# Mutating an antibody Fv against a DUF3783 domain-containing protein, step by step

The target is a DUF3783 domain-containing protein from Eubacteriales.

Target sequence, numbered from its first residue: MERIVLYNVKHSENIIKSASNMRIKSIVLSEDMTSKTLKDVLDSAKDYKSGDDIFYNEAKAGIVIFCNVTDKHMDKLLFELRNGSSKADYKAVQTKTNSQWTITRILAQMERESMEYRRSLSAVRT

Starting antibody Fv, heavy and light chains, each numbered sequentially: VH: QVKLVESGGGVVQPGRSLRLSCEASGFTSNFTYYHWVRQAPGKGLEWVAVIKYDEYKIYYADSVKGRFTISRDNSKNTVFMQMDSLRAEDTAVYYCHRWERFDDKYFSYWGQGTLVTVSS VL: DIQMTQSPSTLSASVGDRVTITCRASQSIENYLAWYQQKAGKAPKLLIYKASTLQSGVPSRFSGSGSETDFTLTISSLQPDDVATYYCQQLDSNTYTFGQGTKVEIK

Predicted structure:
């Protein structure tokens, strides 16, 4: 089953609609759910339904996590995140390893990867 | 700088086995696929196998299905290919190929290749 | 499996010439096509992904076009450094098939 897990995504209704058009279910996290593991979120959280409240705080990083999403569907959603109104700081995929991590830990790892990537860009220029 | 180093190639008789390794170093993103791609002497590139970032999605070319097994050990940043029941037509240079995405950009990294020769 | 057919197999041209290599898929692959350059004795190098997106560091004389089943790699002005074999690869299906290659030579 294809799903996306969203936390703190700006204008997230648009990306949720796009996923739904591809039969991809969405799980939208509240702030208190970030202490849960990705596995627990996927096992217990309810799928988003139109009209549900959506948490957003512009002072915090946001993330979309692709869970068992096909490559073609993922590419289309990534294109929309780049070019559409929905915005997330990080885009991650579910792995065997990070399924056991809390959402908070996944966010921290994505921040680390982002910083390492920016450093590698500086090294290539020199 | 991402670097991939293959090892484990050699000369073997038909019906024997080899285990290839590909050790990766440098930057790694959450979205990384590893492929094995082979090239017989004087021939073109042939895709052999893939292991995707979720570590569960694994696919093989029909020519090797049932004989070759790809795996990865992320704690060692290493990809393996167990090659059983080797045949003469498996003779090739075997490349480790990493396909990855970070942000909105895609990256392709290749090792130097390791030669497998299957002959009597 | 999706078959990828490249033409021509070998191409001989002069420095400065416009070079065109084609790749045809046996079924639609949308824009999920990559082009690689391989110089003798070396591993392949990615030139273009998603049919038309030029990889960082690749000279702008390289371009890609096409969609669905018919794709083209163009070198607008052939340089000596472009002597290589070129491969297309489909990334639409989980079998990741390559074309058979096109060897580009200088006359």
């Amino acid at each position: 089953m294809e799903r996306i897990v969203l936390y703190n995504v700006k204008h997230s209704e648009n990306i949720i609609k796009s996923a739904s058009n591809m039969r991809i279910k969405s799980i939208v996290l509240s702030e208190d759910m970030t202490s849960k593991t990705l596995k627990d979120v996927l096992d217990s959280a309810k799928d988003y339904k139109s009209g549900d409240d959506i948490f957003y705080n512009e002072a915090k990083a946001g993330i979309v996590i692709f869970c068992n999403v096909t490559d073609k569907h993922m590419d289309k959603l990534l294109f929309e995140l780049r070019n559409g109104s929905s915005k997330a700081d990080y885009k991650a995929v579910q792995t065997k390893t990070n399924s056991q991590w809390t959402i908070t830990r996944i966010l921290a790892q994505m921040e680390r990867e982002s910083m390492e990537y920016r450093r590698s860009l500086s090294a290539v220029r020199t | 700088q991402v670097k991939l180093v293959e090892s484990g190639g050699g000369v073997v008789q038909p019906g024997r086995s080899l285990r290839l390794s590909c050790e990766a170093s440098g930057f790694t993103s959450n979205f990384t696929y590893y492929h094995w791609v082979r090239q017989a002497p004087g021939k073109g590139l042939e895709w052999v196998a893939v292991i995707k970032y979720d570590e569960y999605k694994i696919y093989y070319a029909d020519s090797v299905k049932g004989r070759f097994t790809i795996s990865r050990d992320n704690s060692k940043n290493t990809v393996f290919m167990q090659m059983d029941s080797l045949r003469a037509e498996d003779t090739a240079v075997y490349y480790c190929h990493r396909w990855e995405r970070f942000d909105d950009k895609y990256f392709s990294y290749w090792g130097q290749g390791t030669l497998v020769t299957v002959s009597s | 499996d999706i078959q990828m057919t490249q033409s021509p197999s070998t191409l001989s041209a002069s420095v400065g010439d416009r070079v065109t290599i084609t790749c045809r898929a046996s079924q639609s692959i949308e824009n999920y096509l990559a082009w690689y350059q391989q110089k003798a004795g070396k591993a392949p190098k990615l030139l273009i992904y998603k049919a038309s997106t030029l990889q960082s560091g690749v000279p702008s004389r390289f371009s890609g076009s096409g969609s669905e089943t018919d794709f083209t790699l163009t070198i607008s002005s052939l340089q000596p450094d472009d002597v290589a074999t070129y491969y297309c690869q489909q990334l639409d299906s989980n079998t990741y098939t390559f074309g058979q290659g096109t060897k580009v030579e200088i006359k």

Every structure and every verdict on binding below comes from computation, not from experiment.

1. Step 1 makes two replacements in the starting design, heavy Y53W + heavy R101P. In this variant, recognition of the target is predicted to be far poorer than in the starting design, so neither is kept. In the start, Y53 in CDR-H2 packs against the target's M74 and V93, and R101 in CDR-H3 lies against L78. The model of the variant is too uncertain to read contacts for W53 or P101. One possible reason is that proline is rigid and lacks arginine's long charged chain, but the pair was only tried together, so the blame can't be assigned.

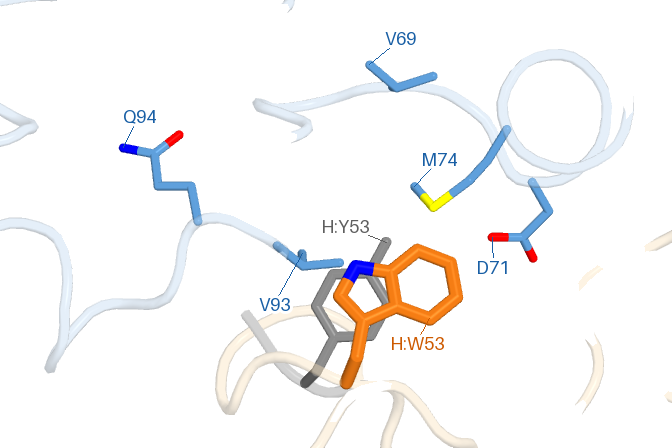
Close-up of heavy Y53W with target residues V69, D71, M74, V93 and Q94; the old side chain is gray, the new one orange and the target's residues blue. Throughout, dashed lines are the polar contacts of just the one model drawn; the description keeps to bonds found in a majority of the models.

2. Step 2 is heavy D104Q. Versus the best design so far, still the start, this variant is probably the weaker binder, so D104 stays. D104 sits in CDR-H3 and forms a salt bridge with the target's R82. Q104 still packs against R82, but the salt bridge is gone. Glutamine is polar but uncharged, so it likely can't replace the attraction between aspartate and arginine. Two heavy-chain contacts elsewhere also drop out: F27 with E116, and the N30 side chain's H-bond to the backbone of V93.

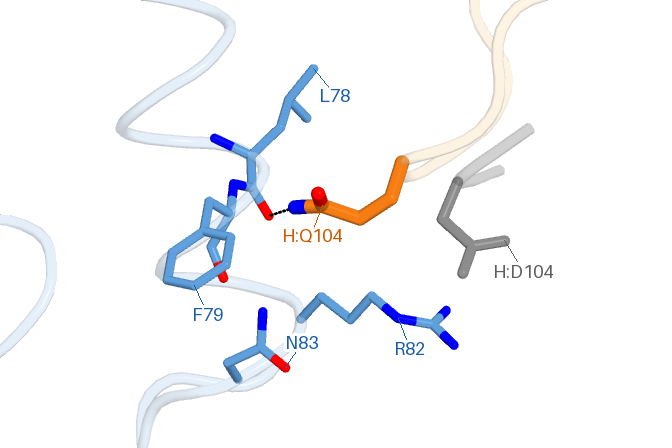
Close-up of heavy D104Q with target residues L78, F79, R82 and N83.

3. Step 3 is light Y32M. Carrying this replacement, the binder forms an interaction with the target that is predicted to be weaker than that of the best design so far, and Y32 is retained. This tyrosine, in CDR-L1, packs against the target's K72. M32 makes no lasting contact with the target. Methionine is flexible and has no aromatic ring, which probably makes it a poorer partner for the lysine chain.

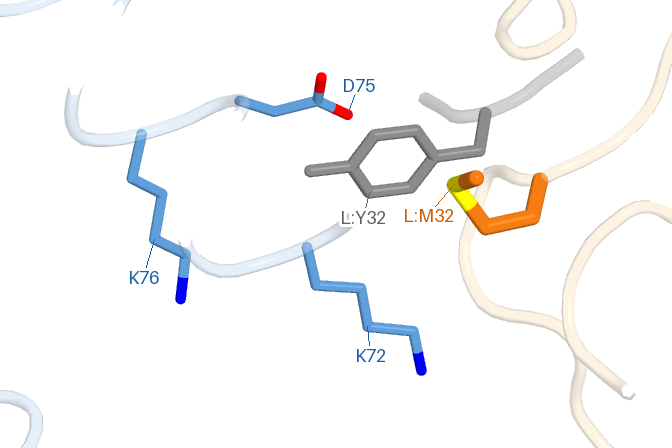
Close-up of light Y32M with target residues K72, D75 and K76.

4. Step 4 combines heavy Y53F + light E30I. In this variant, recognition of the target is predicted to be poorer than in the best design so far, and both are dropped. F53 keeps the tyrosine's packing on the target's M74 and V93. I30, in CDR-L1, loses the salt bridge that E30 makes with K72, since isoleucine carries no charge. That makes E30I the likelier culprit, though the pair doesn't prove it. There are new H-bonds from heavy N74 to T97 and from light Y32 to D75, while the one from heavy K57 to N68 disappears.

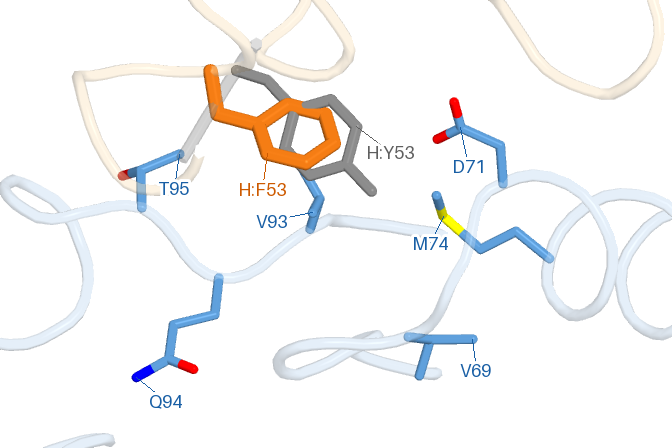
Close-up of heavy Y53F with target residues V69, D71, M74, V93, Q94 and T95.

5. Step 5 combines heavy E55G + light D92Y. Versus the best design so far, this variant is probably the weaker binder, and neither replacement is carried forward. E55 in CDR-H2 packs on the target's K96, and G55, with no side chain, does not. D92 in CDR-L3 has a salt bridge with K72, while Y92 makes only marginal contact with it. Both changes remove a negative charge next to a target lysine, which may be the common problem. Heavy D54 picks up T95, but heavy Y53 loses M74 and heavy K57 loses its H-bond to N68.

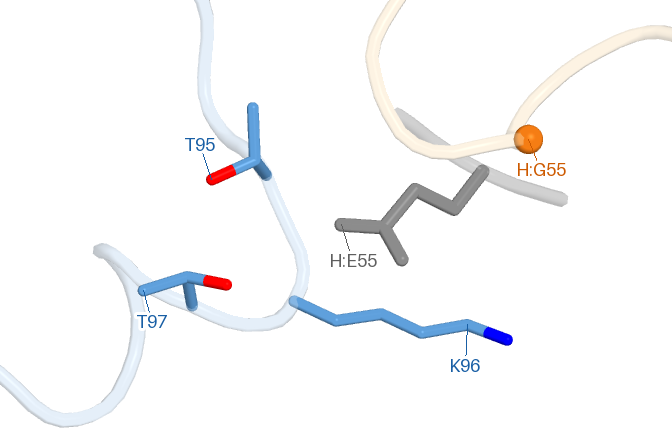
Close-up of heavy E55G with target residues T95, K96 and T97.

6. Step 6 returns to the CDR-L1 tyrosine with light Y32L. Carrying it, the binder forms an interaction with the target that is predicted to be far weaker than that of the best design so far, so Y32 stays again. The starting Y32 packs on the target's K72, but the variant's model is too unsure to say what L32 does. Like methionine in step 3, leucine is greasy and non-aromatic, so the two results together suggest that hydrophobicity alone doesn't fill this role.

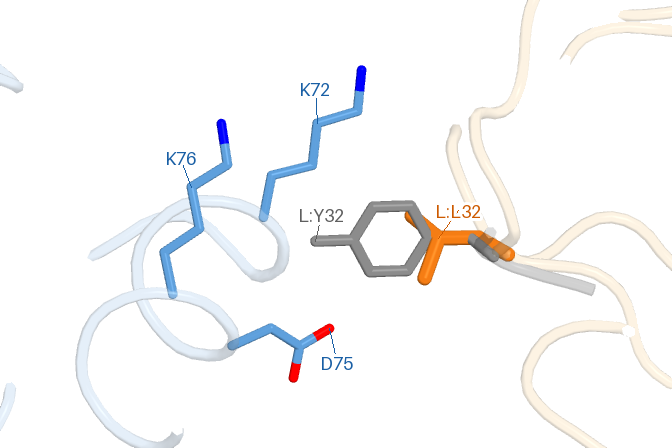
Close-up of light Y32L with target residues K72, D75 and K76.

7. Step 7 is heavy F31W. In this variant, recognition of the target is predicted to be improved over the best design so far, and W31 is carried forward. In CDR-H1, F31 packs on the target's M74 and V93. W31 keeps both and adds F66, L78 and K91. The larger aromatic surface probably suits this mostly hydrophobic patch. Light Y32 also gains an H-bond to D75. The gain comes despite two losses: heavy F27 no longer packs on Y117, and the N30 side chain gives up its H-bond to the backbone of V93.

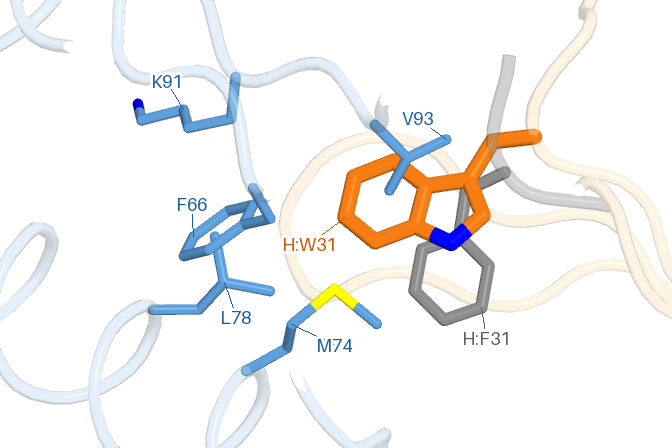
Close-up of heavy F31W with target residues F66, M74, L78, K91 and V93.

8. Step 8 is light E30D, made on the W31 design. Versus the best design so far, this variant is probably an equally good binder, and E30 is kept. By now E30 has only a marginal contact with the target's K72, and D30 has no steady one. Aspartate carries the same charge on a shorter chain, which likely explains the reduced reach. Meanwhile the backbone of light D92 gains an H-bond to K72, which may help offset the change.

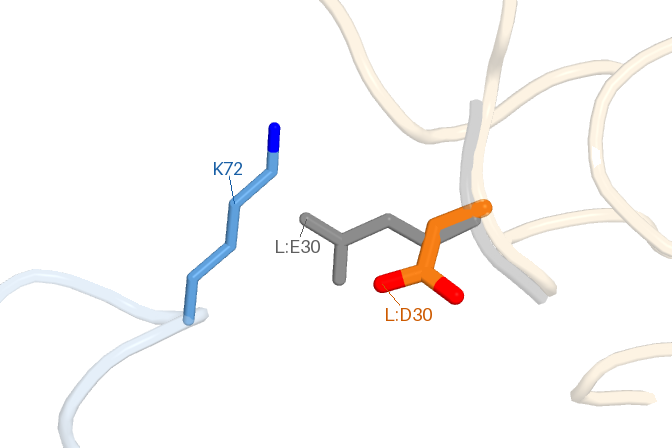
Close-up of light E30D with target residue K72.

9. Step 9 makes two heavy-chain replacements, Y33G + R101G. Carrying them, the binder forms an interaction with the target that is predicted to be far weaker than that of the best design so far, and both are rejected. Y33 in CDR-H1 packs on the target's D71 and H-bonds to it, while R101 in CDR-H3 now has a salt bridge with D75. The variant's pose can't be trusted in detail. Still, glycine has no side chain to replace either interaction, which is a plausible reason for the drop. How the damage divides between the two is unknown.

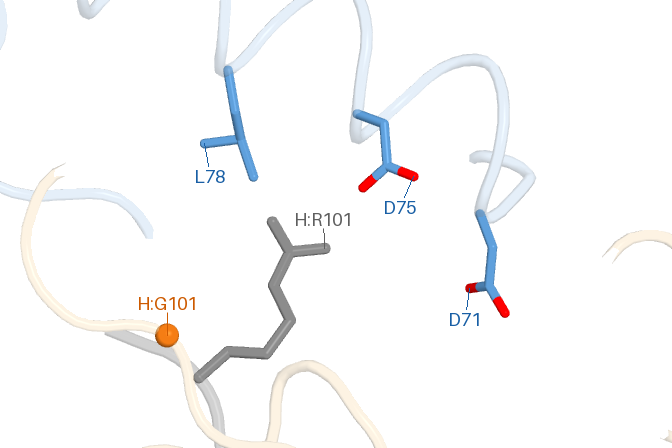
Close-up of heavy R101G with target residues D71, D75 and L78.

10. Step 10 tests the same tyrosine alone, with heavy Y33H. In this variant, recognition of the target is predicted to be far poorer than in the best design so far, so Y33 remains. H33 has only a glancing contact with the target's D71, where Y33 both packs and H-bonds. Histidine is aromatic and polar too, but smaller, so size probably matters here. Heavy Y53 gains an H-bond to D71 and heavy N74 one to T97, while heavy K57 loses its H-bond to N68. The new bonds evidently don't make up for what is lost.

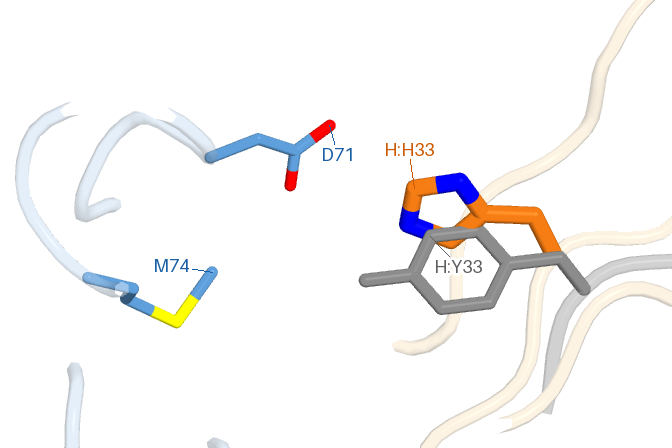
Close-up of heavy Y33H with target residues D71 and M74.

11. Step 11 is heavy F102T. Versus the best design so far, this variant is probably the weaker binder, and F102 stays for now. In CDR-H3, F102 packs on the target's S114 and Y117, whereas T102 holds no steady contact. Threonine is small and has no ring, so it likely leaves this surface uncovered. Nearby, heavy F107 also stops packing on Y117.

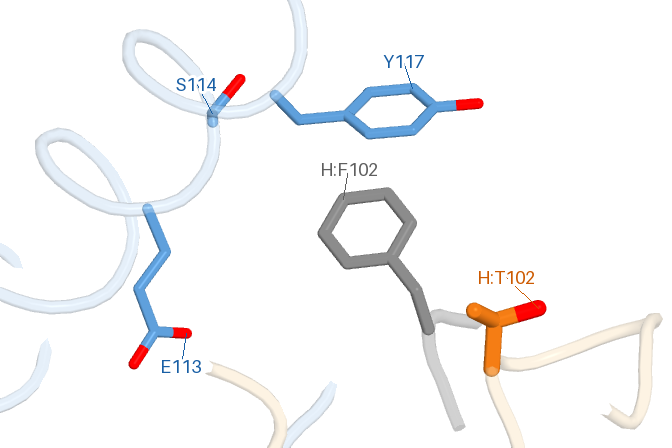
Close-up of heavy F102T with target residues E113, S114 and Y117.

12. Step 12 combines heavy F102Y + light N94D. Carrying both, the binder forms an interaction with the target that is predicted to be stronger than that of the best design so far, and both are carried forward. Y102 keeps the packing on the target's S114 and Y117, adds E113, and H-bonds to S114. Tyrosine offers an aromatic ring plus a polar group, which seems to fit this mixed surface. Residue 94, in CDR-L3, has no steady target contact before or after. The contacts therefore point to Y102, but N94D was never tested apart from it. Heavy D104 loses its packing on R82 along the way.

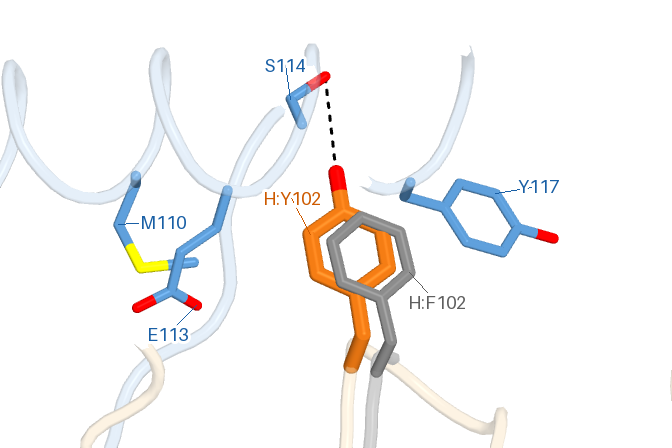
Close-up of heavy F102Y with target residues M110, E113, S114 and Y117.

13. Step 13 is heavy Y33I. In this variant, recognition of the target is predicted to be poorer than in the best design so far, and Y33 is kept once more. I33 loses both the packing on the target's D71 and the H-bond to it. A purely hydrophobic side chain is probably a poor match for an acidic residue. Heavy F27 gains E116 and Y117, and heavy N30 gains A92. Against that, the backbone of heavy T28 loses its H-bond to Q109, the side chain of heavy Y53 loses one to the backbone of V69, and heavy E55 no longer packs on K96.

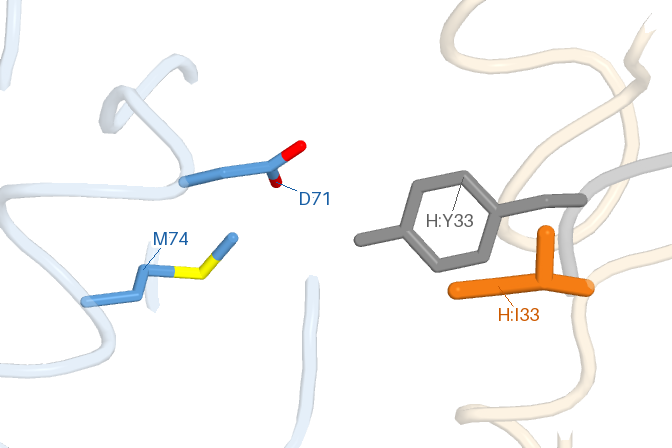
Close-up of heavy Y33I with target residues D71 and M74.

14. Step 14 is heavy Y34D, one position along in CDR-H1. Versus the best design so far, this variant is probably the stronger binder, and D34 is carried forward. Neither Y34 nor D34 has a steady contact with the target, so any effect must be indirect. Heavy F27 now packs on R112, E113 and E116. However, three H-bonds vanish: the T28 backbone to Q109, the Y53 side chain to the backbone of V69, and K57 to N68. The contacts don't really explain this gain.

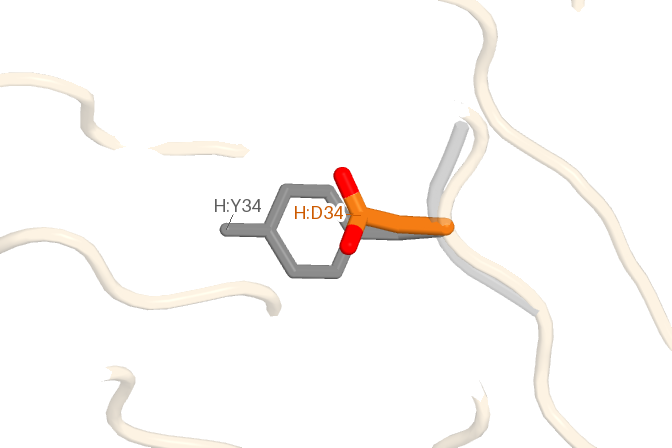
Close-up of heavy Y34D, with no target residue close enough to be drawn.

15. Step 15 combines heavy Y33S + light D92S. Carrying both, the binder forms an interaction with the target that is predicted to be far weaker than that of the best design so far, and both are discarded. S33 makes no steady contact, so the link to the target's D71 is lost. S92 still H-bonds to K72 but, being uncharged, can't form D92's salt bridge. The whole pose shifts as well. Heavy N30 gains A92, M110 and a side-chain H-bond to the backbone of V93, while heavy F27 loses R112, E55 loses K96 and D103 loses its packing on K91. The two replacements can't be separated here.

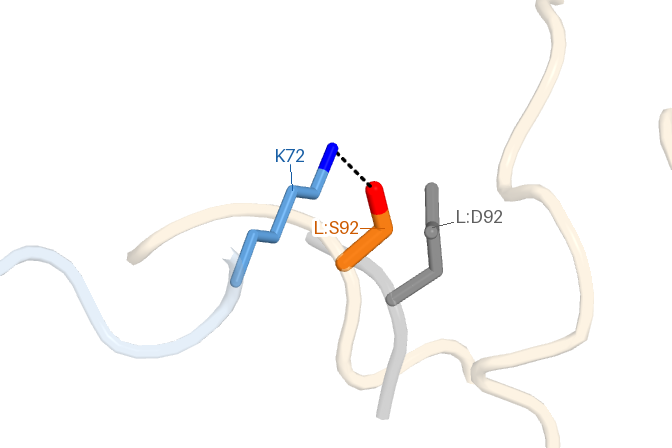
Close-up of light D92S with target residue K72.

16. Step 16 revisits CDR-H1 with heavy W31M. In this variant, recognition of the target is predicted to be far poorer than in the best design so far, so W31 stays. M31 still packs on the target's F66, M74, K91 and V93, swapping L78 for A92. Heavy N30 also gains A92 and a side-chain H-bond to the backbone of V93, and heavy K57 regains N68. The contact list looks nearly as full as before, so it doesn't account for so large a drop. The loss of the broad aromatic ring is a likely factor.

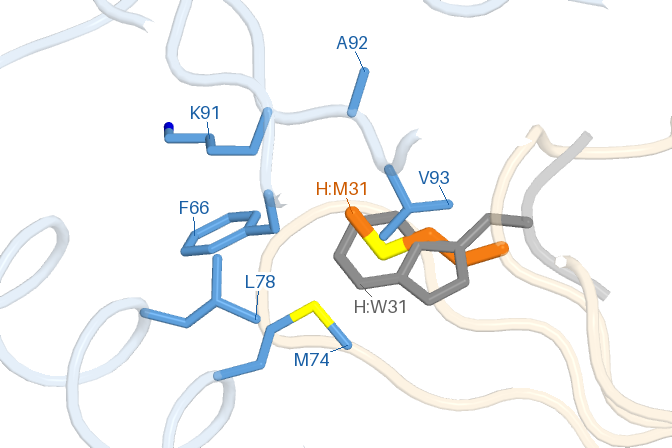
Close-up of heavy W31M with target residues F66, M74, L78, K91, A92 and V93.

17. Step 17 is heavy W31F, which puts the original phenylalanine back. Versus the best design so far, this variant is probably by far the weaker binder, and W31 is kept. F31 packs on the target's F66, M74, A92 and V93 but misses L78 and K91, probably because its ring is smaller. Heavy F27 loses R112, heavy D103 loses its packing on K91, and light Y32 loses its H-bond to D75. Gains at Y117 (from F27), the V69 backbone (from the Y53 side chain) and N68 (from K57) don't rescue it.

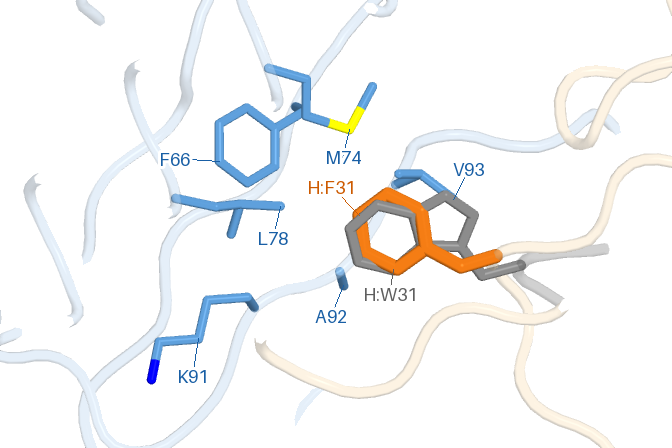
Close-up of heavy W31F with target residues F66, M74, L78, K91, A92 and V93.

The overall best is the design from step 14, with heavy F31W + heavy Y34D + heavy F102Y + light N94D. It is predicted to bind far more strongly than the start.

Final design, heavy and light chains: VH: QVKLVESGGGVVQPGRSLRLSCEASGFTSNWTYDHWVRQAPGKGLEWVAVIKYDEYKIYYADSVKGRFTISRDNSKNTVFMQMDSLRAEDTAVYYCHRWERYDDKYFSYWGQGTLVTVSS VL: DIQMTQSPSTLSASVGDRVTITCRASQSIENYLAWYQQKAGKAPKLLIYKASTLQSGVPSRFSGSGSETDFTLTISSLQPDDVATYYCQQLDSDTYTFGQGTKVEIK

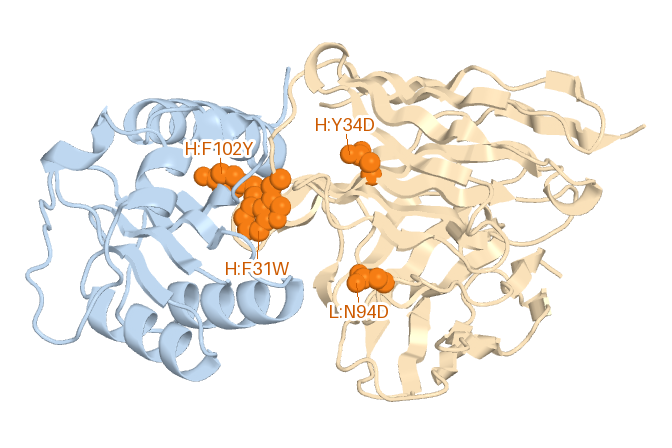
The whole final complex, with the target in pale blue, the binder in pale orange and the side chains that differ from the start as orange spheres.

So what does this target want from a binder? At heavy 31, the predictions favor tryptophan over the patch formed by F66, M74, L78, K91 and V93. Phenylalanine and methionine both fall short there. At heavy 33 they favor tyrosine, which packs on and H-bonds to D71. Histidine and isoleucine lose on their own, and glycine and serine lose in pairs. At heavy 102 an aromatic side chain is favored next to S114 and Y117. Tyrosine looks best, though it arrived together with N94D, and threonine is a poor choice.

Charge matters around the edges. The predictions favor an acid at heavy 104 facing R82. They also lean towards acids at light 92 near K72 and at heavy 55 near K96, and towards arginine at heavy 101 near D75, but those three were only changed in pairs. At light 30, glutamate and aspartate come out about equal. Light 32 should stay tyrosine, since methionine and leucine both lose beside K72. Heavy D34 helps in the predictions for reasons the contacts don't show.

What to avoid, then, is trimming the key aromatics or neutralizing the charges that face opposite charges on the target. Don't judge a design by tallying H-bonds either: the one between heavy K57 and the target's N68 disappears in the favored step 14 and returns in the disfavored steps 16 and 17.